Client: What surface of the target does this nanobody cover?

Consultant: A largely helical face of an archaeal ArnR1-like winged helix-turn-helix protein, where hydrophobic side chains lie beside a run of acidic ones. Every structure and binding outcome here is predicted rather than measured.

Client: The target sequence is: MARRTRLEVLSSILEICSGEGASKTRIVYQINLNFKNAGAYLKWLTDKGYLVKEGKMHKITPAGKEMLLDLKEICSILNIEEH

The starting nanobody is: QVQLVESGGGLVQPGGSLRLSCAASGFTDNYYSDTWVRQAPGKGPEWIATILHSGTIIYADSTKGRFTISRDNAKNTLYLQMTSLKPEDTALYYCARSERVLRARLAYDYRGPGTQVTVSS

This is the structural model for those sequences.
Amino acid sequence: MARRTRLEVLSSILEICSGEGASKTRIVYQINLNFKNAGAYLKWLTDKGYLVKEGKMHKITPAGKEMLLDLKEICSILNIEEH
Amino acid sequence: QVQLVESGGGLVQPGGSLRLSCAASGFTDNYYSDTWVRQAPGKGPEWIATILHSGTIIYADSTKGRFTISRDNAKNTLYLQMTSLKPEDTALYYCARSERVLRARLAYDYRGPGTQVTVSS
């Protein structure tokens, strides 16, 4: 419970960035990351083309929406397999 | 019928290496993500690594740097290369495949029976 998988963190970031997008500060606050870790995740997601940065806002891309669906399906597998 | 079958497990000494294989057959869709999971006795399942449809790879922190996931699409086979094995890596290792269809397909329909890895001196 206290230790989130990288899958869960990535899924949360992409979800937060879905609609109108989100700033790094909002992401840090909403998912309880430190700024250094959040920066690393955002850079990785942006470099892979899953997010685009417009000013301070990070917005999900079409490739990011595909990744989010994949991550949600994998997390569902893990939840079922835990029982 | 779709099937996932793991192999390559066994008894190995601490510090040793193993390569696990997961042979997939019967799948008609090639839009999928593949995952390795392990389960030690008396513990819940632990996610190890995933290859997404896009080819992007994600590793769990606990095994990062020691385990390498790969996939040979021509052979429809998923691999887990394990090095620097420790007693705490002892577990049943199984693969799972998540296919993207309209809605969710339950993951246990695409789960293999697993291969036992035992790390002991």
């Amino acid at each position: 419970m206290a230790r989130r998988t990288r899958l869960e963190v990535l899924s949360s970031i992409l979800e937060i960035c879905s609609g109108e997008g989100a700033s790094k500060t909002r992401i840090v606050y909403q998912i309880n990351l430190n700024f250094k870790n959040a920066g690393a995740y955002l850079k990785w997601l942006t470099d892979k083309g899953y997010l685009v940065k417009e000013g301070k806002m990070h917005k999900i891309t079409p490739a990011g929406k595909e990744m989010l669906l994949d991550l949600k399906e994998i997390c569902s597998i893990l939840n079922i397999e835990e029982h | 019928q779709v099937q996932l079958v793991e192999s390559g497990g066994g008894l190995v000494q601490p510090g040793g290496s193993l390569r696990l294989s997961c042979a997939a057959s019967g799948f008609t869709d090639n839009y999928y993500s593949d995952t390795w999971v392990r389960q030690a006795p008396g513990k819940g399942p632990e996610w190890i690594a995933t290859i997404l449809h896009s080819g992007t790879i994600i590793y769990a922190d606990s095994t990062k740097g020691r385990f390498t996931i790969s996939r040979d699409n021509a052979k429809n086979t998923l691999y887990l290369q394990m090095t620097s094995l420790k007693p705490e890596d002892t577990a049943l290792y199984y693969c799972a495949r998540s296919e993207r269809v309209l809605r969710a397909r339950l993951a246990y329909d695409y789960r293999g029976p697993g291969t036992q890895v035992t790390v002991s001196s």

With each chain numbered sequentially, not by an antibody scheme, where do they meet?

Consultant: The binder's Trp47 and Ile58 sit against target Arg6 and Leu7, and its CDR2 loop also reaches target Trp44, Met67 and Ile74. In CDR3, Arg100 forms salt bridges with target Glu66 and Asp70. Each candidate is built on the baseline, the best design so far.

Client: Does Y59Q undermine what the baseline already does well?

Consultant: No, it is predicted to keep pace. Tyr59 in CDR2 hydrogen-bonds to target Arg6 through its backbone, whereas glutamine only grazes that residue. The aromatic ring seems to matter little here, but with nothing gained, Tyr59 stays.

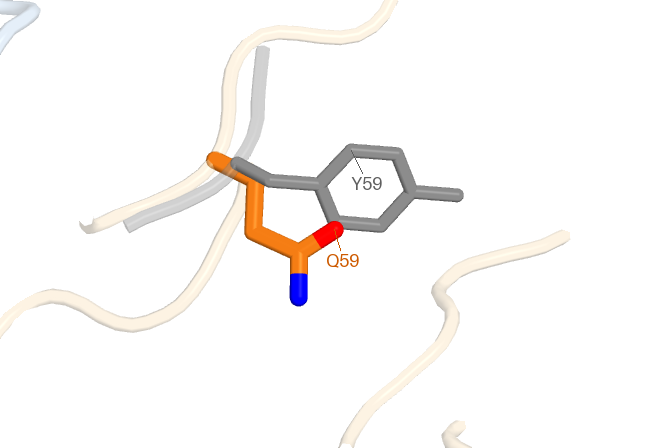
Y59Q, with the old side chain gray and the new one orange; target residues, blue in close-ups, are too distant to be drawn here. Throughout, dashed lines are the polar contacts of just the one model drawn; the discussion ignores those that don't recur across predictions.

Client: Does T35K favour binding or disfavour it?

Consultant: It strongly disfavours it in the prediction. Thr35 in CDR1 lies just within reach of target Ile74, and with lysine the binder cannot be placed reliably. A long, charged side chain probably fits badly by that hydrophobic residue, so Thr35 remains.

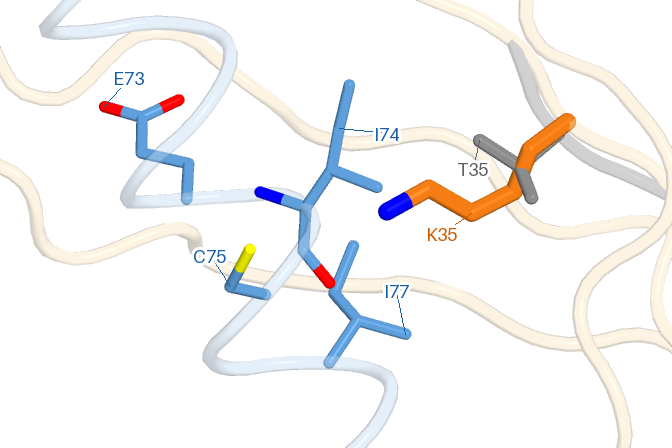
T35K laid onto the earlier design's pose, with target Glu73, Ile74, Cys75 and Ile77.

Client: How does S33Q+D109Y look for binding?

Consultant: Promising: predicted binding improves, and this becomes the baseline. In CDR1, Gln33 rests against target Asp70 and Ile74, which serine hardly reaches. In CDR3, Asp109 has no stable partner, while Tyr109 lies against target Ile77 and Glu81 and hydrogen-bonds to the latter. Binder Arg100 also gains a salt bridge to target Glu73. Longer reach and one less negative charge near an acidic helix may both help, though this candidate cannot separate the mutations.

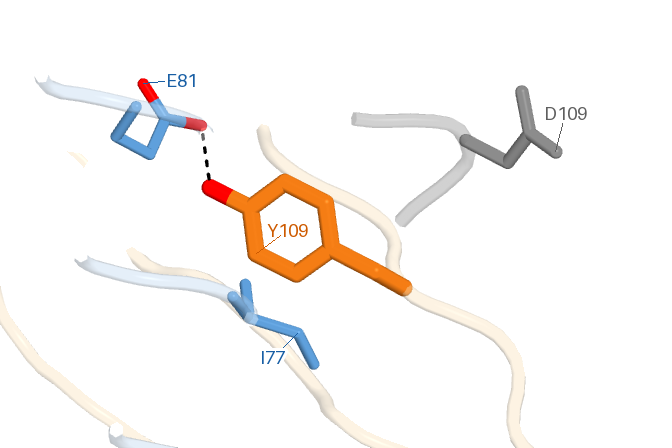
D109Y, with the old binder laid onto the new pose, beside target Ile77 and Glu81.

Client: Would Y31F+L52W+Y59R count as affinity-maturing?

Consultant: No, it erodes predicted affinity and is dropped. Without the tyrosine hydroxyl, CDR1 position 31 loses its hydrogen bonds to target Glu66 and Asp70. In CDR2, Trp52 extends leucine's contact with target Met67 to Asp70, Leu71 and Ile74, and Arg59 keeps the backbone bond to target Arg6. However, binder Trp47 leaves target Thr5, and binder Ile58 leaves target Leu7. Local gains may come at a cost elsewhere, but no single mutation can be blamed.

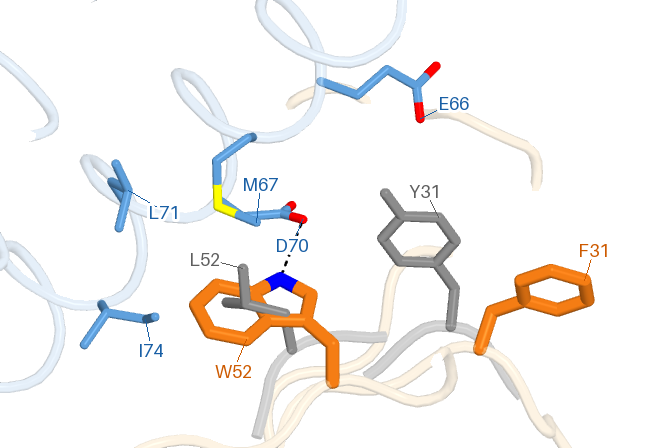
L52W and Y31F, with target Glu66, Met67, Asp70, Leu71 and Ile74.

Client: Compared with the baseline, does the I58Y+E99H+Y109M version bind better?

Consultant: No, predicted binding declines sharply, and the baseline stands. No trustworthy pose emerges, so only the old contacts offer clues. Binder Ile58 nestles against target Arg6, Leu7 and Leu10, where tyrosine may be too bulky. Met109 lacks the hydroxyl that Tyr109 can offer target Glu81, while Glu99 in CDR3 has no consistent contact to lose.

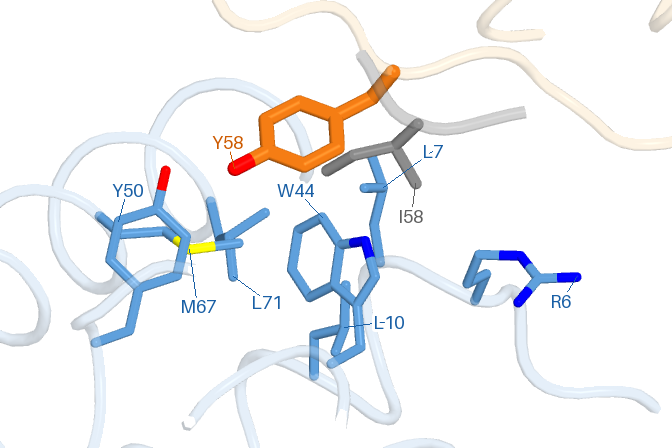
I58Y, with target residues including Arg6, Leu7, Leu10 and Trp44.

Client: Does S54N undermine the baseline?

Consultant: Yes, modelled binding weakens, so Ser54 stays. This CDR2 serine only brushes target Tyr50, whereas asparagine hydrogen-bonds to it. The contacts do not explain the decline, and they show that an added hydrogen bond is no guarantee of improvement.

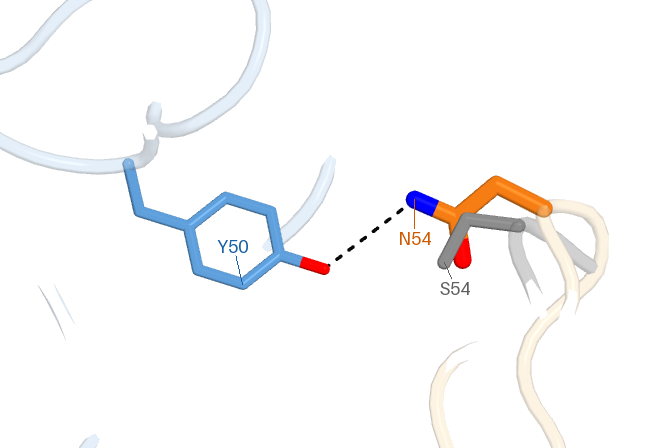
S54N beside target Tyr50.

Client: Is binding favoured or disfavoured by S54F+I58L?

Consultant: Heavily disfavoured, by the prediction, and neither mutation is kept. Phe54 makes only glancing contact with target Glu66. Leu58 retains target Leu10 but trades Arg6 and Leu7 for Trp44 and Met67, while the binder's framework Pro45 moves from target Glu81 and Glu82 to Leu78. This suggests that the binder sits differently, whether because of leucine's altered branching or the added ring.

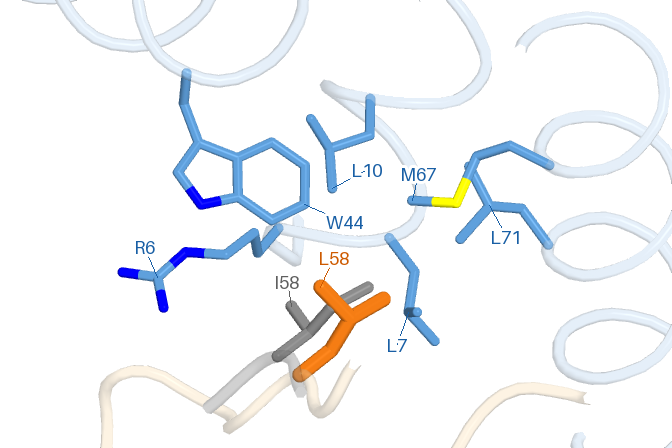
I58L, with target residues including Arg6, Leu7, Leu10, Trp44 and Met67.

Client: How does binding look with Y31R+Q33S?

Consultant: Poor; it deteriorates in the model, and the baseline holds. Arg31 scarcely meets target Glu66, giving up tyrosine's hydrogen bonds to Glu66 and Asp70. Ser33 falls short of glutamine's packing against target Asp70 and Ile74, and binder Arg100 loses its bridge to target Glu73. Both CDR1 mutations remove contacts, so either could contribute.

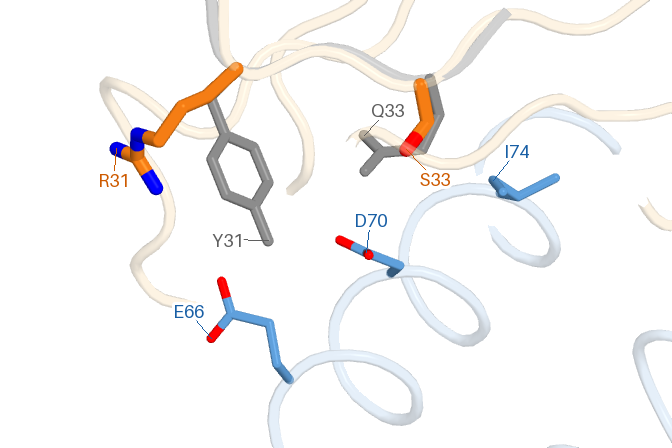
Q33S and Y31R, with target Glu66, Asp70 and Ile74.

Client: Would L52F be an affinity-maturing mutation?

Consultant: Yes, it matures predicted affinity and joins the baseline. Leucine rests on target Met67, while phenylalanine also covers Asp70 and Leu71. Its CDR2 neighbours gain too, with Thr56 meeting target Met67 and Ile58 meeting target Trp44. The broader, flat ring probably fills this largely hydrophobic patch better, and as the only mutation it earns the credit.

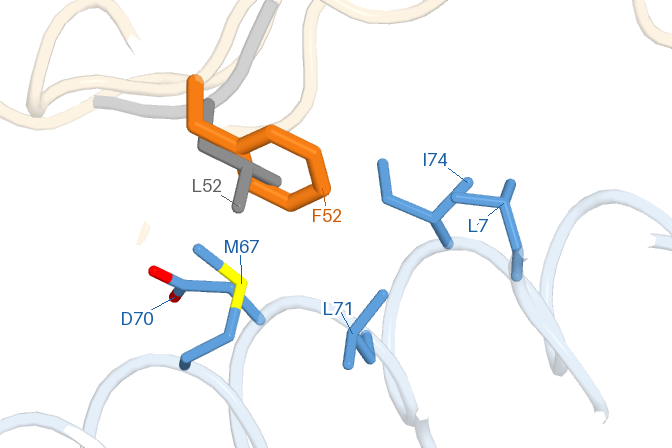
L52F, with target Leu7, Met67, Asp70, Leu71 and Ile74.

Client: Against that baseline, does Y31R+T56V+A107I improve binding?

Consultant: Yes, computed binding improves, and all three carry forward. Val56 gives up threonine's hydrogen bond to target Tyr50 but stays against Trp44 and Met67, plausible partners for a nonpolar side chain. In CDR3, Ile107 leans on target Glu73, which alanine hardly reaches, and binder Gln33 gains a hydrogen bond to that glutamate. Arg31 loses tyrosine's bond to target Asp70 and only skims Glu66. Since Y31R also appears in a losing candidate, it may simply be tolerated here.

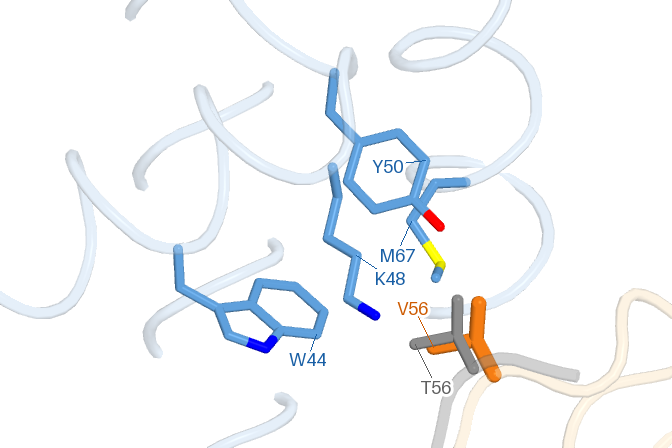
T56V, with target Trp44, Lys48, Tyr50 and Met67.

Client: Does Y59H+S98A undermine what the baseline does well?

Consultant: Yes, it is expected to weaken binding, so it is set aside. His59 preserves the backbone bond to target Arg6. In CDR3, Ser98 hydrogen-bonds to target Glu73 and touches Ile77, whereas alanine merely rests against Glu73. Binder Arg100 also loses its bridge to target Glu66. The missing serine hydroxyl is a plausible cause, though it is not isolated.

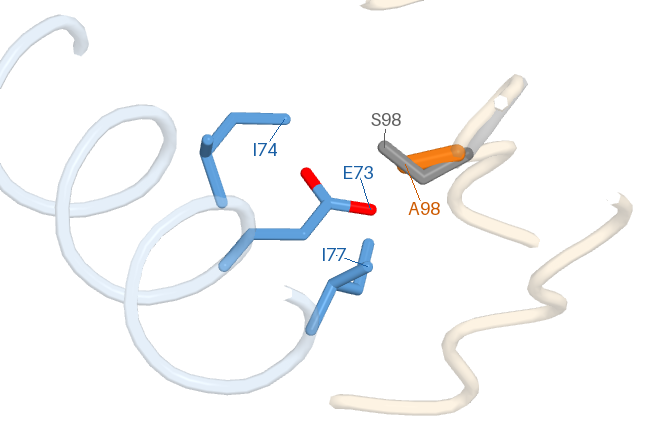
S98A, with target Glu73, Ile74 and Ile77.

Client: Does I58D+I107F favour binding or disfavour it?

Consultant: It greatly disfavours predicted binding and is discarded. Asp58 gains a salt bridge to target Arg6 but abandons Leu7 and Leu10. Phe107 keeps target Glu73 and adds Ser76, while binder Pro45 parts from target Glu81 and Glu82. The new charge pair probably cannot repay the lost hydrophobic packing, although Phe107 may share the blame.

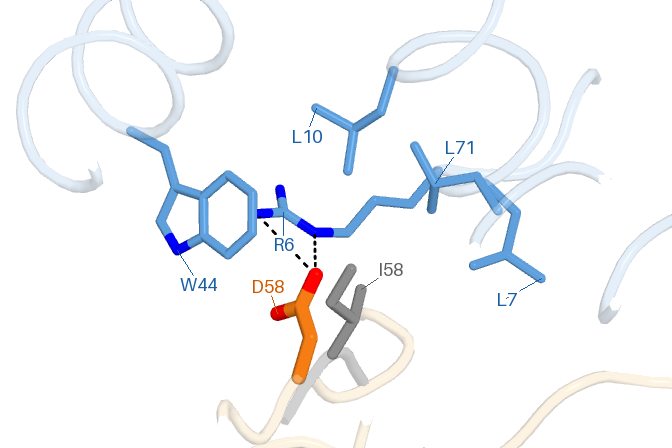
I58D, with target Arg6, Leu7, Leu10, Trp44 and Leu71.

Client: How does Y109N look for binding?

Consultant: Very poor; modelled binding deteriorates steeply, so Tyr109 stays. Asparagine still touches target Ile77 but loses both the packing and the hydrogen bond with Glu81. Being polar is apparently not enough: tyrosine's ring seems to supply surface for packing and the reach to deliver a hydrogen-bond donor.

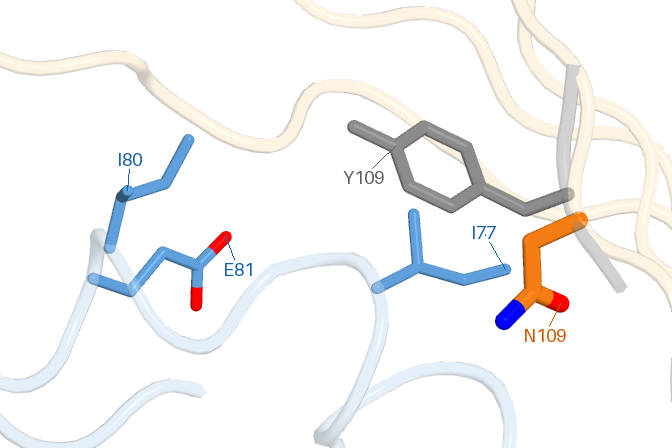
Y109N, with target Ile77, Ile80 and Glu81.

Client: Would Q33S+I107V be considered affinity-maturing?

Consultant: No, it erodes computed affinity, and the baseline is unchanged. Gln33 hydrogen-bonds to target Asp70 and Glu73 and lies against Ile74, while serine retains only a faint touch on Ile74. Val107 still meets target Glu73, as isoleucine does. That points toward the shortening at position 33, without proving it.

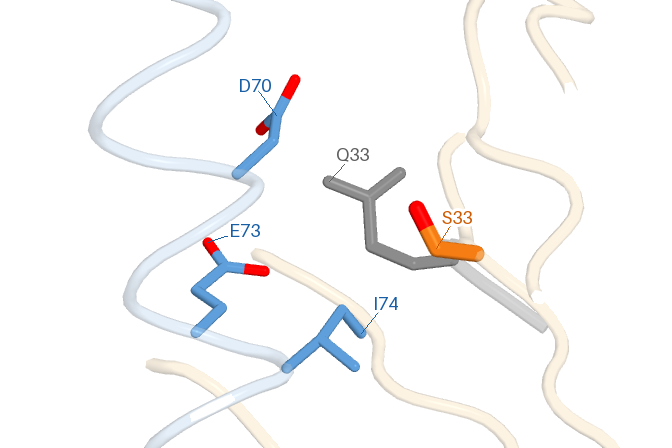
Q33S, with target Asp70, Glu73 and Ile74.

Client: Does the F52D version bind better than the baseline?

Consultant: No, predicted binding declines drastically, and Phe52 is retained. Its ring covers target Met67, Asp70 and Ile74, whereas the aspartate variant finds no dependable placement. Removing hydrophobic surface while putting a negative charge near target Asp70 is the likely problem.

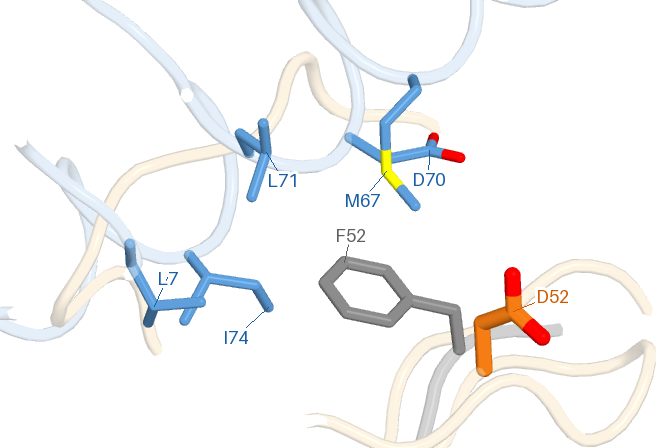
F52D laid onto the earlier design's pose, with target Leu7, Met67, Asp70, Leu71 and Ile74.

Client: Does S98V undermine the baseline's strengths?

Consultant: Yes, it lowers predicted binding, so Ser98 stays. Valine keeps the contact with target Ile77 but cannot replace serine's hydrogen bond to Glu73. The bonds to that glutamate from binder Gln33 and the Glu99 backbone also disappear. Together with the alanine candidate, this suggests that the small hydroxyl supports a wider polar network.

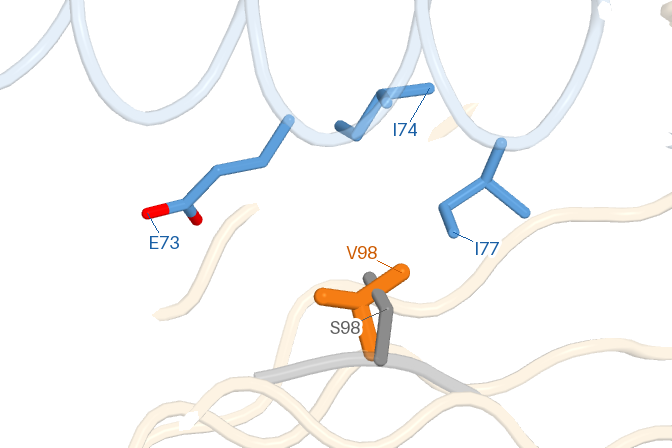
S98V, with target Glu73, Ile74 and Ile77.

Client: Which design comes out best overall?

Consultant: The one carrying Y31R+S33Q+L52F+T56V+A107I+D109Y. It is predicted to bind far better than the start, with a confidently modelled interface. Its sequence is: QVQLVESGGGLVQPGGSLRLSCAASGFTDNRYQDTWVRQAPGKGPEWIATIFHSGVIIYADSTKGRFTISRDNAKNTLYLQMTSLKPEDTALYYCARSERVLRARLIYYYRGPGTQVTVSS

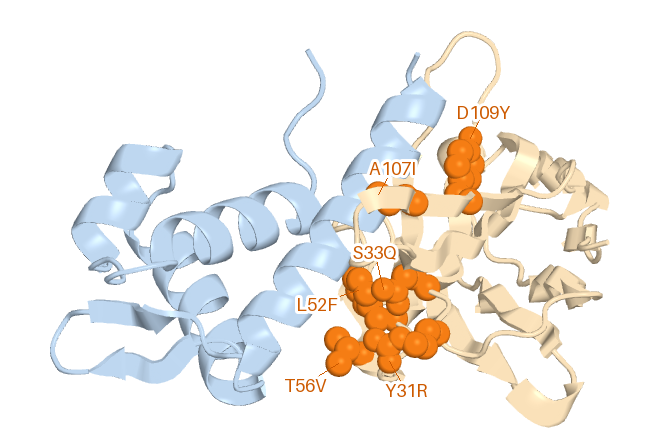
The whole final complex, with the target pale blue, the binder pale orange and side chains that differ from the start as orange spheres.

Client: What does this target want from a binder?

Consultant: The predictions favour well-fitted nonpolar side chains on its hydrophobic patch: binder Phe52 against target Met67 and Ile74, binder Ile58 against target Leu7, Leu10 and Trp44, and the binder's Trp47 and Val56 alongside.

Along the acidic helix, they favour hydrogen-bond donors and positive charge with suitable reach. The binder's Gln33, Ser98 and Arg100 converge on target Glu73, with Gln33 and Arg100 also engaging target Asp70. Binder Tyr109 spans target Ile77 and Glu81, and framework Arg111 pairs with that same glutamate.

They argue against lysine at binder position 35, aspartate at 52, asparagine at 54 or 109, and losing the hydroxyl at 98. Candidates that shorten Gln33 or replace Ile58 also fare worse, though always with other mutations present. A new hydrogen bond or salt bridge is best judged by whether the surrounding packing survives.